# Redesigning a minibinder against nucleoid-associated protein Cabys_3272

Target, the bacterial nucleoid-associated protein Cabys_3272: MLDMNNILKQAQKMQEEMKKVQDSLASVTVEGSAGGGMVKVIANCKLEILSIKIEPDILKEEDQEMIEDLLVAAVNQAIQNAQKRAEEEMKKVTGGLLGNLNLPDGFKFPGL

Starting minibinder: PSRRELRRRAYEILGNPENFTTDEDGLDALKEITEILRDASDNPIKRRFVDILAHFILGLIIEAPDQGDVTLEELKQIIPVFFDILLDFLDID

Here is the predicted structure of the unmutated complex.
């Protein structure tokens, strides 16, 4: 027999904990880089780019296409690292609450 | 998609009596509503949060059967609550 008040209470508690994680993600930073460190990008786990640093020596090369390619690579790596780190942060908070649940094998929502 | 549009689509699923003729139909309706919410955001982090929260709520429903299987009437009562919790989390205007 389902207790609607208990289900609502537990779902709201999980929503509150996930909101806390979501709010904390702005304070969690990661780095992406390209060209052996010639371009370094700092992002947070809310997928905001915080800084881009380019080694001055590559600016002297006057190869705009190369610099742009390095920037794309470093930004993409920073985004990938931020997504991975955000997943880790979510698992730290949700692991205890989810670990108390026994779901039947083979029953899953799409995307889980 | 706006909050109003997402709610309208969910209510169309909930208001169709053919979606609630069996327990399997009710679970399929829950899955369809979850997909609507998951697909409402292009942000991969928000989509992952929806997946986790939906998984947790479904687990609460399934784990409750220490007292028996979830009934169709219980599903009809839970799904609107489930939808509103997920929709509020997505912070869609």
């Amino acid at each position: 027999m389902l207790d609607m008040n208990n289900i609502l209470k537990q779902a709201q508690k999980m929503q509150e904990e996930m909101k806390k994680v979501q709010d904390s993600l702005a304070s969690v930073t990661v780095e992406g880089s390209a060209g052996g460190g010639m371009v370094k990008v700092i992002a947070n786990c809310k997928l905001e780019i915080l800084s881009i640093k380019i080694e001055p020596d590559i600016l002297k090369e006057e190869d705009q296409e190369m610099i742009e390619d390095l920037l794309v690579a470093a930004v993409n790596q920073a985004i990938q690292n931020a997504q991975k780190r955000a997943e880790e942060e979510m698992k730290k908070v949700t692991g205890g609450l989810l670990g108390n649940l026994n779901l039947p094998d083979g029953f899953k929502f799409p995307g889980l | 998609p706006s909050r109003r549009e997402l709610r309208r689509r969910a209510y169309e699923i909930l208001g169709n009596p053919e979606n609630f003729t069996t327990d399997e139909d009710g679970l399929d309706a829950l899955k369809e509503i979850t997909e609507i919410l998951r697909d409402a955001s292009d942000n991969p982090i928000k989509r992952r949060f929806v997946d986790i929260l939906a998984h947790f709520i479904l687990g609460l429903i399934i784990e409750a059967p220490d007292q028996g299987d979830v009934t169709l009437e219980e599903l009809k009562q839970i799904i609107p609550v489930f939808f509103d919790i997920l929709l509020d989390f997505l912070d869609i205007d």

All structures here are computed rather than measured, as is every verdict on whether a swap helps binding, harms it or leaves it alone.

## 1. L53D and A54S

Swapping L53D and A54S into helix 4 is predicted to weaken binding. Binder L53 lay against target M14, Q15 and M18, while A54 grazed target F109. The new design cannot be placed reliably, perhaps because a charge beside two methionines is costly. The parent sequence, meaning the best design so far, changes only when outranked, so it stays.

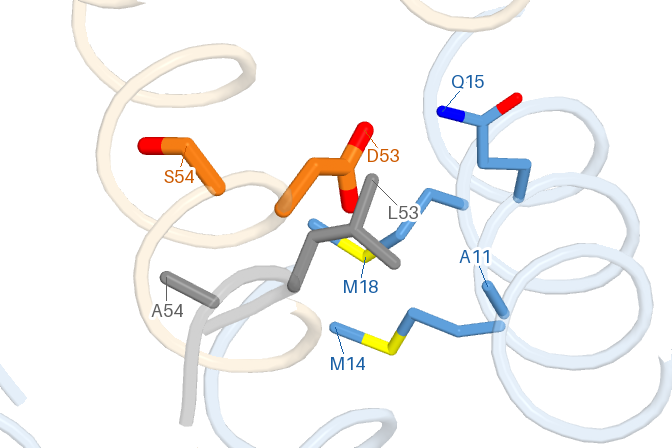
L53D and A54S, with old side chains gray, new ones orange, and target A11, M14, Q15 and M18 blue. The close-ups each come from a single predicted structure, whose polar contacts are dashed; a bond that most other predictions lack is treated as absent in the text.

## 2. K31Y

K31Y, in helix 3, ranks about level with the parent sequence and is not kept. Tyrosine retains the lysine's contact with target F109 and adds P110, but binder L60 loses target A11.

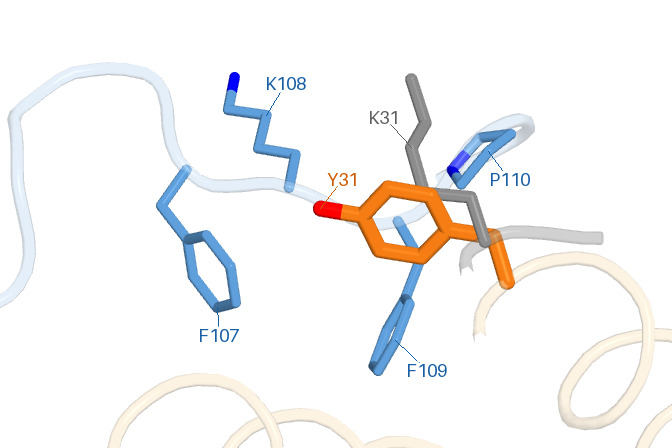
K31Y with target F107, K108, F109 and P110.

## 3. F56W and I61F

With F56W and I61F in helix 4, the design ranks worse and is dropped. Binder F56 nestled among target Q10, A11, M14, L97, L98 and L101, whereas I61 hardly reached target L2. No dependable complex emerges. Larger rings may crowd the interface, though neither swap is isolated.

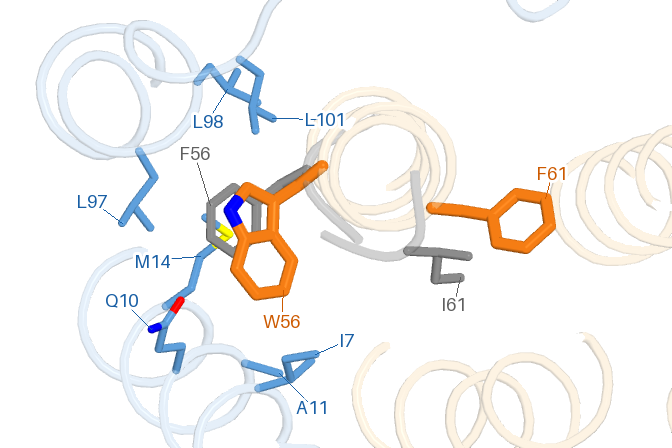
F56W and I61F with target residues including M14, L97, L98 and L101.

## 4. F49D and Q67L

F49D and Q67L, both in helix 4, leave predicted binding about unchanged and are not kept. Binder F49 covered target M18, Q22, L25 and M90; aspartate keeps M18 and hydrogen-bonds to Q22. Binder position 67 loses target M1. The hydrogen bond and new contacts elsewhere may offset the lost packing.

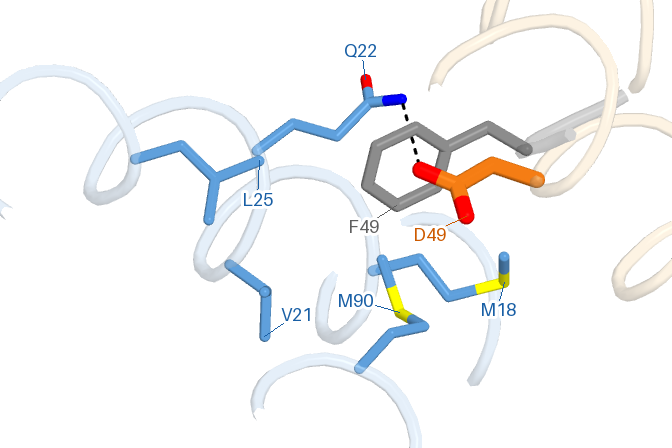
F49D with target M18, Q22, L25 and M90.

## 5. F49V, G59W and L60R

A design carrying F49V, G59W and L60R in helix 4 is less likely to bind, by the model, and is set aside without a trustworthy pose. Valine shrinks the side chain facing target M18 and M90, tryptophan adds bulk near target L101 and L103, and arginine puts charge where leucine met target I7, Q10 and A11. Any could contribute.

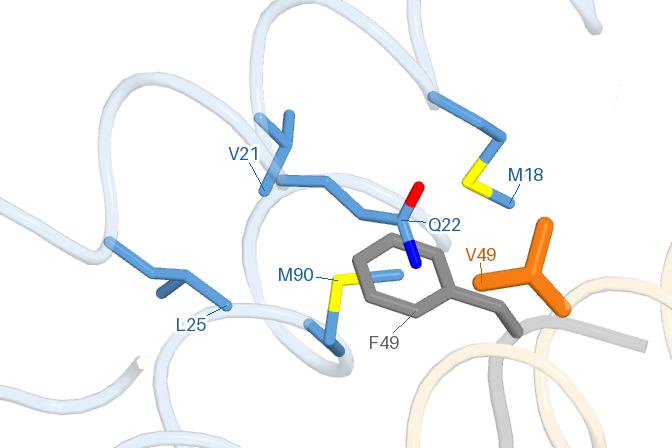
F49V with target M18, Q22, L25 and M90.

## 6. F49M and D69S

Together, F49M and D69S are predicted to strengthen binding, and both enter the parent sequence. Methionine keeps target M18, Q22 and M90 and trades L25 for V21; its flexible, nonpolar chain may suit this methionine-rich patch. Binder loop position 69 has no stable target contact before or after, although an indirect contribution remains possible.

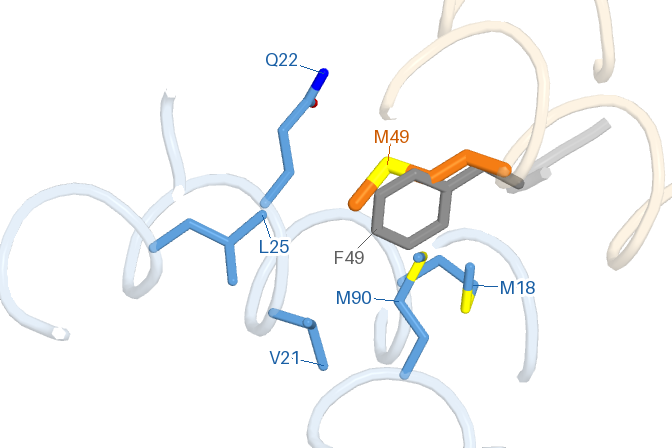
F49M with target M18, V21, Q22, L25 and M90.

## 7. R48A, E74R and F89L

Combining R48A in helix 4 with E74R and F89L in helix 5 ranks far worse, so the parent sequence stands. Binder R48 formed a salt bridge with target E87, E74 hydrogen-bonded to the backbone of target L2, and F89 rested on target M18 and K19. Disturbing these together may explain why no reliable complex is found.

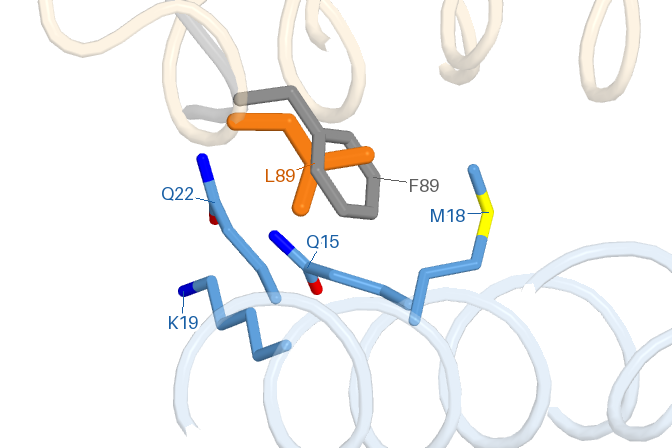
F89L with target Q15, M18, K19 and Q22.

## 8. L53G

The helix 4 swap L53G ranks better and is carried forward. Leucine pressed against target M14 and Q15; glycine only brushes M14. Binder I57 shifts from target A11 to M14, P44 gains target Q83, and E74 gains target M4 while losing its hydrogen bond to L2. Removing bulk may let the helices settle differently without introducing aspartate's charge.

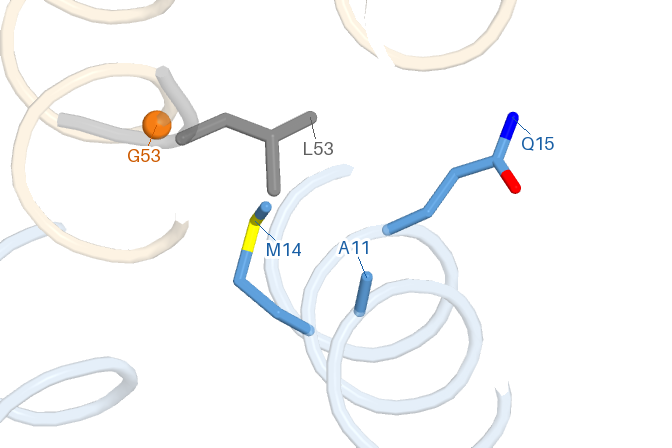
L53G with target A11, M14 and Q15.

## 9. T34N, D51K and E74D

T34N, D51K and E74D, in helices 3, 4 and 5 respectively, are predicted to weaken binding greatly and are discarded. Binder T34 touched target F109, D51 touched target L112, and E74 met target L2 and M4. Contacts at both ends of the target are at stake, but without a credible pose the cause is unresolved.

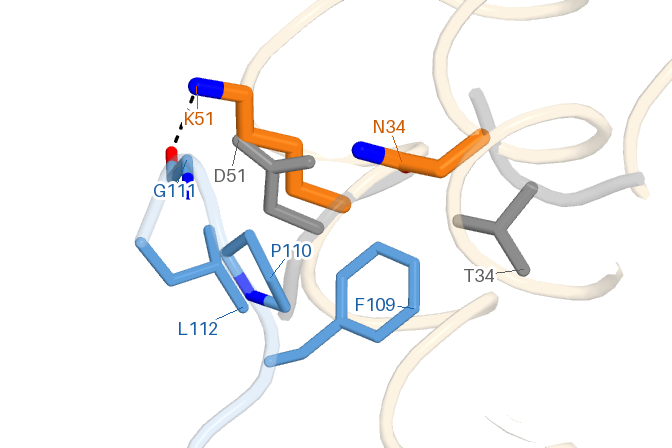
D51K and T34N with target F109, P110, G111 and L112.

## 10. H55D, E63L and V81A

H55D and E63L in helix 4, plus V81A in helix 5, make binding more likely, by the model, and all are kept. Binder E63 skimmed target L101 and N102, whereas leucine lies against L2, L103, P104 and F107, plausibly a better match for these nonpolar loop residues. Binder position 55 moves from target F109 and L112 to P110, and position 81 nearly releases target L8. No single swap can take the credit.

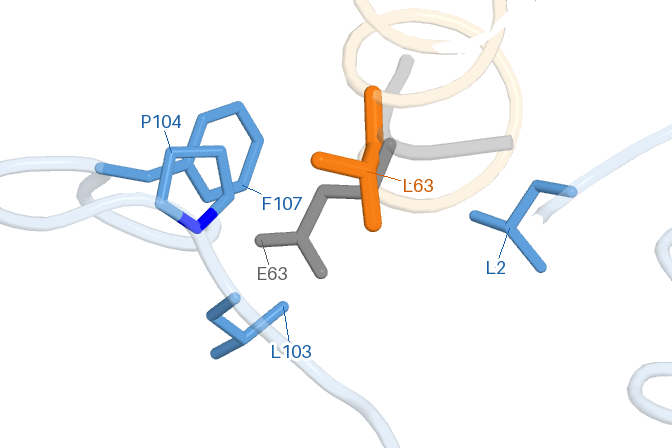
E63L, with the old binder overlaid on the new pose, beside target L2, L103, P104 and F107.

## 11. L63F, V70Y and D88S

With L63F, V70Y and D88S, the ranking hardly moves and the parent sequence stays. Of the leucine's target partners, phenylalanine retains only F107. In the binder's loop, Y70 meets target M4 and I7 and hydrogen-bonds to the backbone of L2. Binder S88 preserves hydrogen bonds to target Q15 and K19 but loses packing against K19. Gains and losses may cancel.

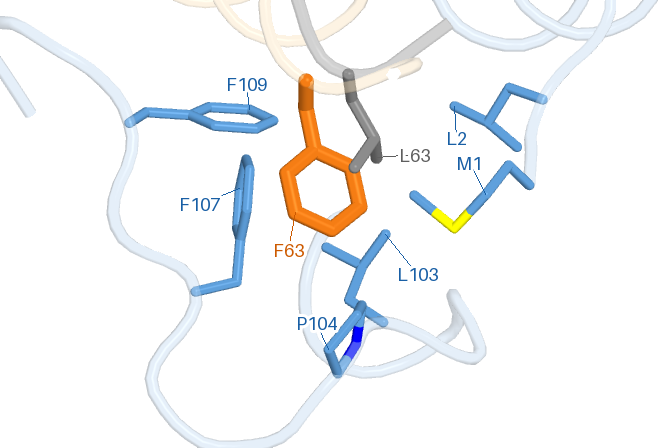
L63F with target residues including L2, L103, P104 and F107.

## 12. G53L and I85R

The design with G53L and I85R ranks far worse and is dropped. Restored leucine contacts target M14, Q15 and M18. In helix 5, binder I85 spanned target A11, Q12 and Q15; arginine keeps only Q15, adding a hydrogen bond. Leucine already ranked below glycine, and losing isoleucine's nonpolar packing may add to the cost.

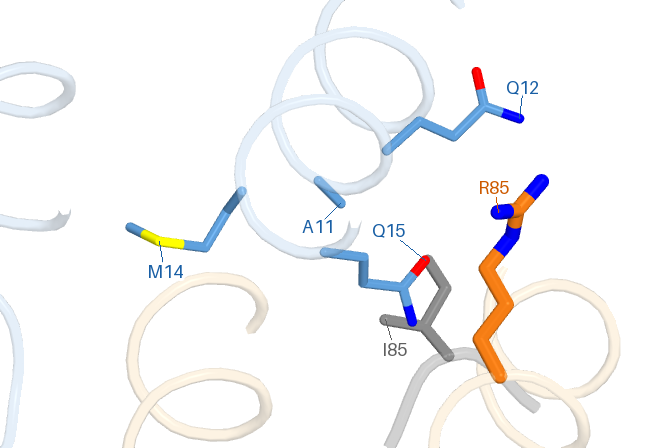
I85R with target A11, Q12, M14 and Q15.

## 13. F56N and E74T

F56N with E74T makes binding much less likely, by the model, and neither is kept. Binder F56 sat among target Q10, M14, T94, L97, L98 and F109, while E74 touched target M4. The new placement is uncertain, but small, polar asparagine probably cannot fill the ring's largely hydrophobic pocket.

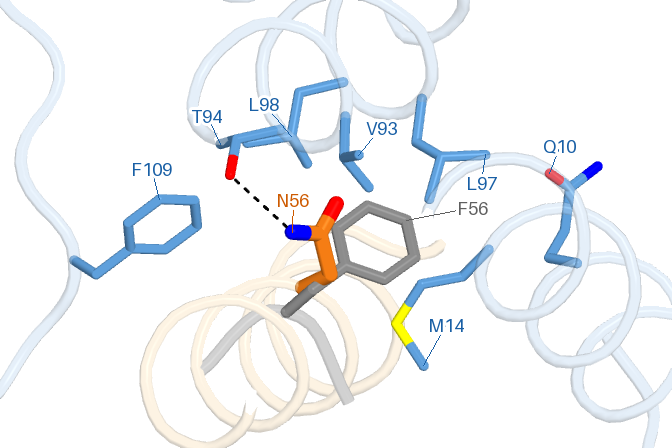
F56N with target residues including M14, L97, L98 and F109.

## 14. I45V

Predicted binding is essentially the same after I45V in helix 4, so isoleucine stays. Both side chains reach target L47, Q83 and A86, suggesting that a slightly smaller branched hydrophobe suffices.

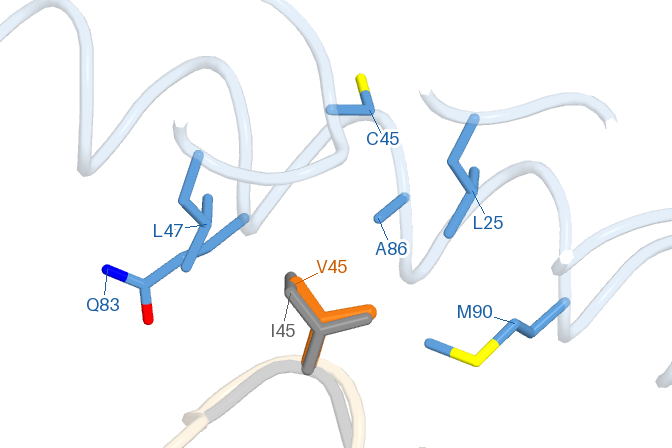
I45V with target residues including L47, Q83 and A86.

## 15. I62T and P65V

The helix 4 swaps I62T and P65V are predicted to strengthen binding and join the parent sequence. Threonine touches target F107 as isoleucine did, and binder position 65 has no persistent target contact either way. The contacts do not explain the gain; replacing proline might steady the helix.

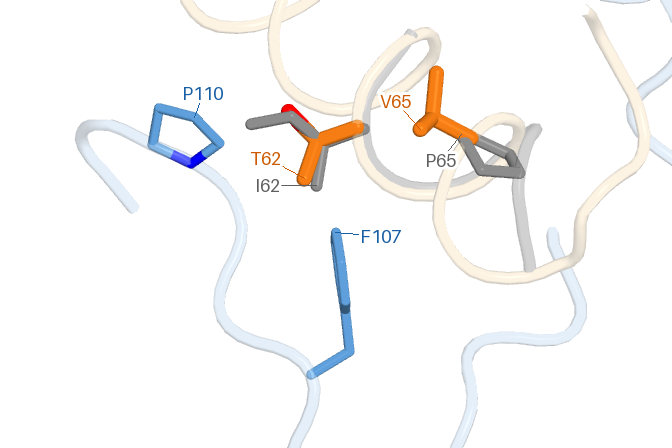
I62T and P65V with target F107 and P110.

## 16. P44A and I45T

Pairing P44A with I45T in helix 4 ranks worse, leaving the parent sequence intact. Both old residues leaned on target L47 and Q83, with isoleucine also reaching A86 and M90. Their replacements make only glancing contact, suggesting that this patch needs more nonpolar surface than they offer.

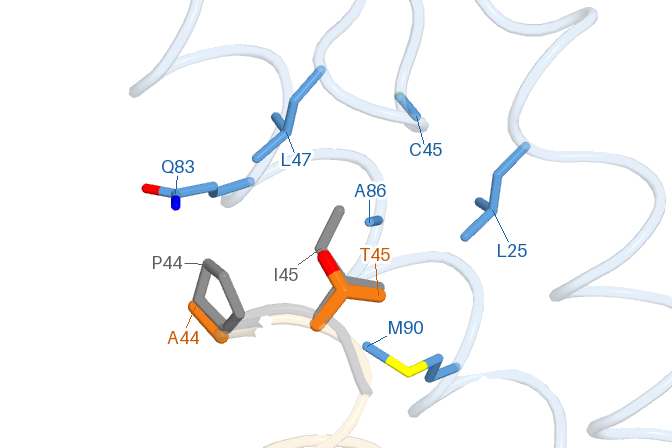
I45T and P44A with target residues including L47, Q83, A86 and M90.

## 17. Q67R

Q67R, in helix 4, leaves the design about as likely to bind, by the model, and is not adopted. Glutamine grazed target L2 and P104, and arginine grazes N102 and P104, consistent with a peripheral position.

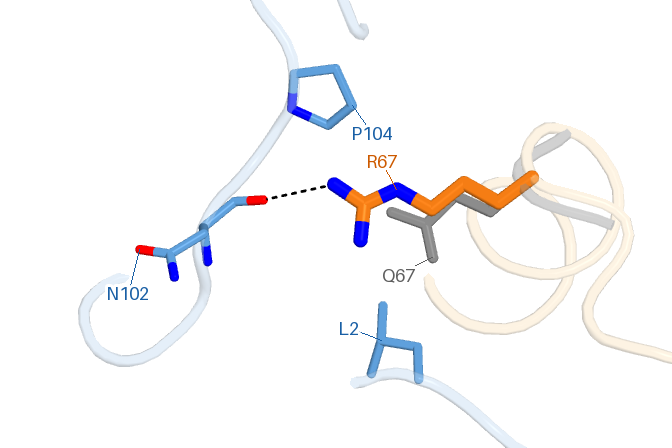
Q67R with target L2, N102 and P104.

## 18. F56H, G59D and D88H

F56H, G59D and D88H are predicted to weaken binding sharply and are discarded. Binder H56 holds target M14, L97 and L98 but loses Q10, T94 and F109. Binder D59 sets a charge against target F109, and H88 gives up the salt bridge to target K19 and the hydrogen bond to Q15. Both poorer packing and lost polar pairing may matter.

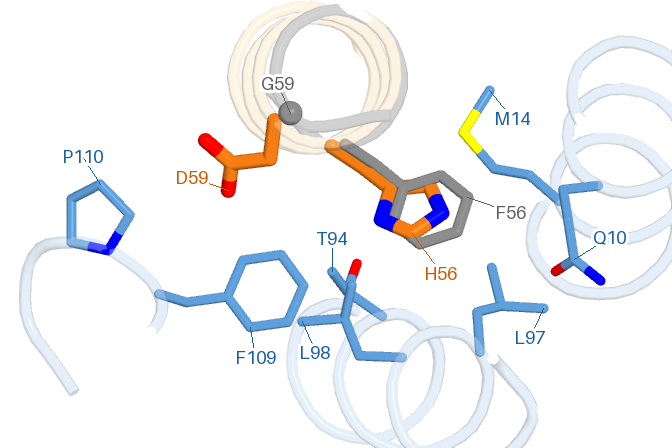
F56H and G59D with target residues including M14, L97, L98 and F109.

## 19. P44T and I85S

After P44T and I85S, the design ranks far worse, and the parent sequence stays. Threonine exchanges packing against target L47 and Q83 for a hydrogen bond to Q83. Serine likewise exchanges target A11, Q12 and Q15 for a hydrogen bond to Q15. These bonds apparently cannot repay the lost nonpolar contact.

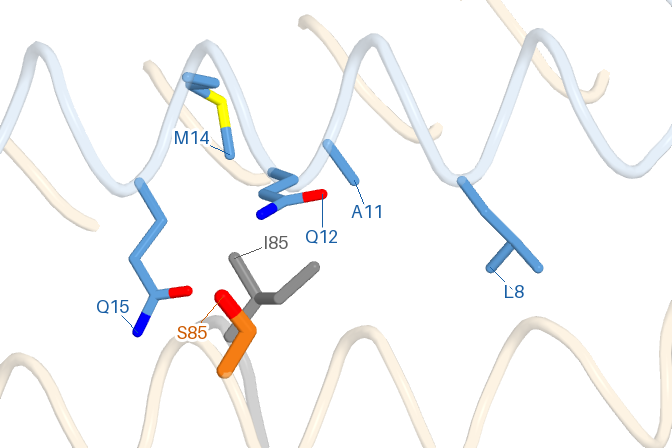
I85S with target L8, A11, Q12, M14 and Q15.

## What this target wants from a binder

Design 15 is the best overall. It carries F49M, L53G, H55D, I62T, E63L, P65V, D69S and V81A, ranks far better than the start, and has a confidently predicted interface.

Its sequence: PSRRELRRRAYEILGNPENFTTDEDGLDALKEITEILRDASDNPIKRRMVDIGADFILGLITLAVDQGSVTLEELKQIIPAFFDILLDFLDID

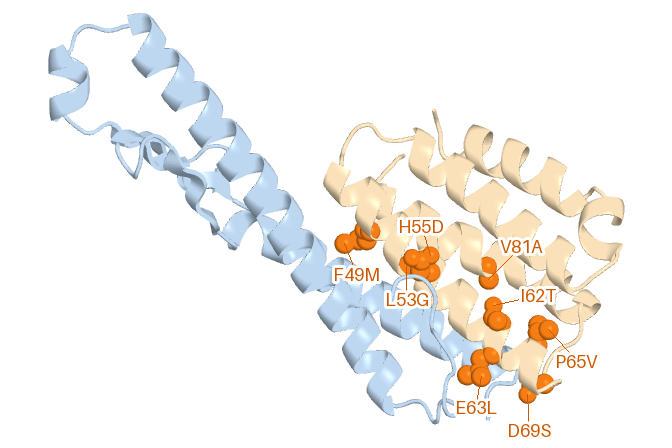
The final complex, with the target pale blue, the binder pale orange and side chains that differ from the start as orange spheres.

The predictions favor a largely nonpolar face on binder helices 4 and 5. On helix 4, they favor proline at 44 and isoleucine or valine at 45 against target L47 and Q83, methionine at 49 beside I52 against target M18 and M90, and glycine at 53. Phenylalanine at 56 fills the pocket around target M14, L97 and L98, and leucine at 63 meets target L2, P104 and F107.

On helix 5, binder I78, F82, I85 and F89 provide hydrophobic cover along the target from M4 to M18. Charge appears useful where it has a partner, as with binder R48 and target E87, or binder D88 and target K19.

The predictions disfavor leucine at 53. They also caution against aspartate there, replacing F56, polar side chains at 44, 45 and 85, bulk or charge at 59 and 60, and disturbing E74 or the salt bridges, although those warnings rest on combined swaps.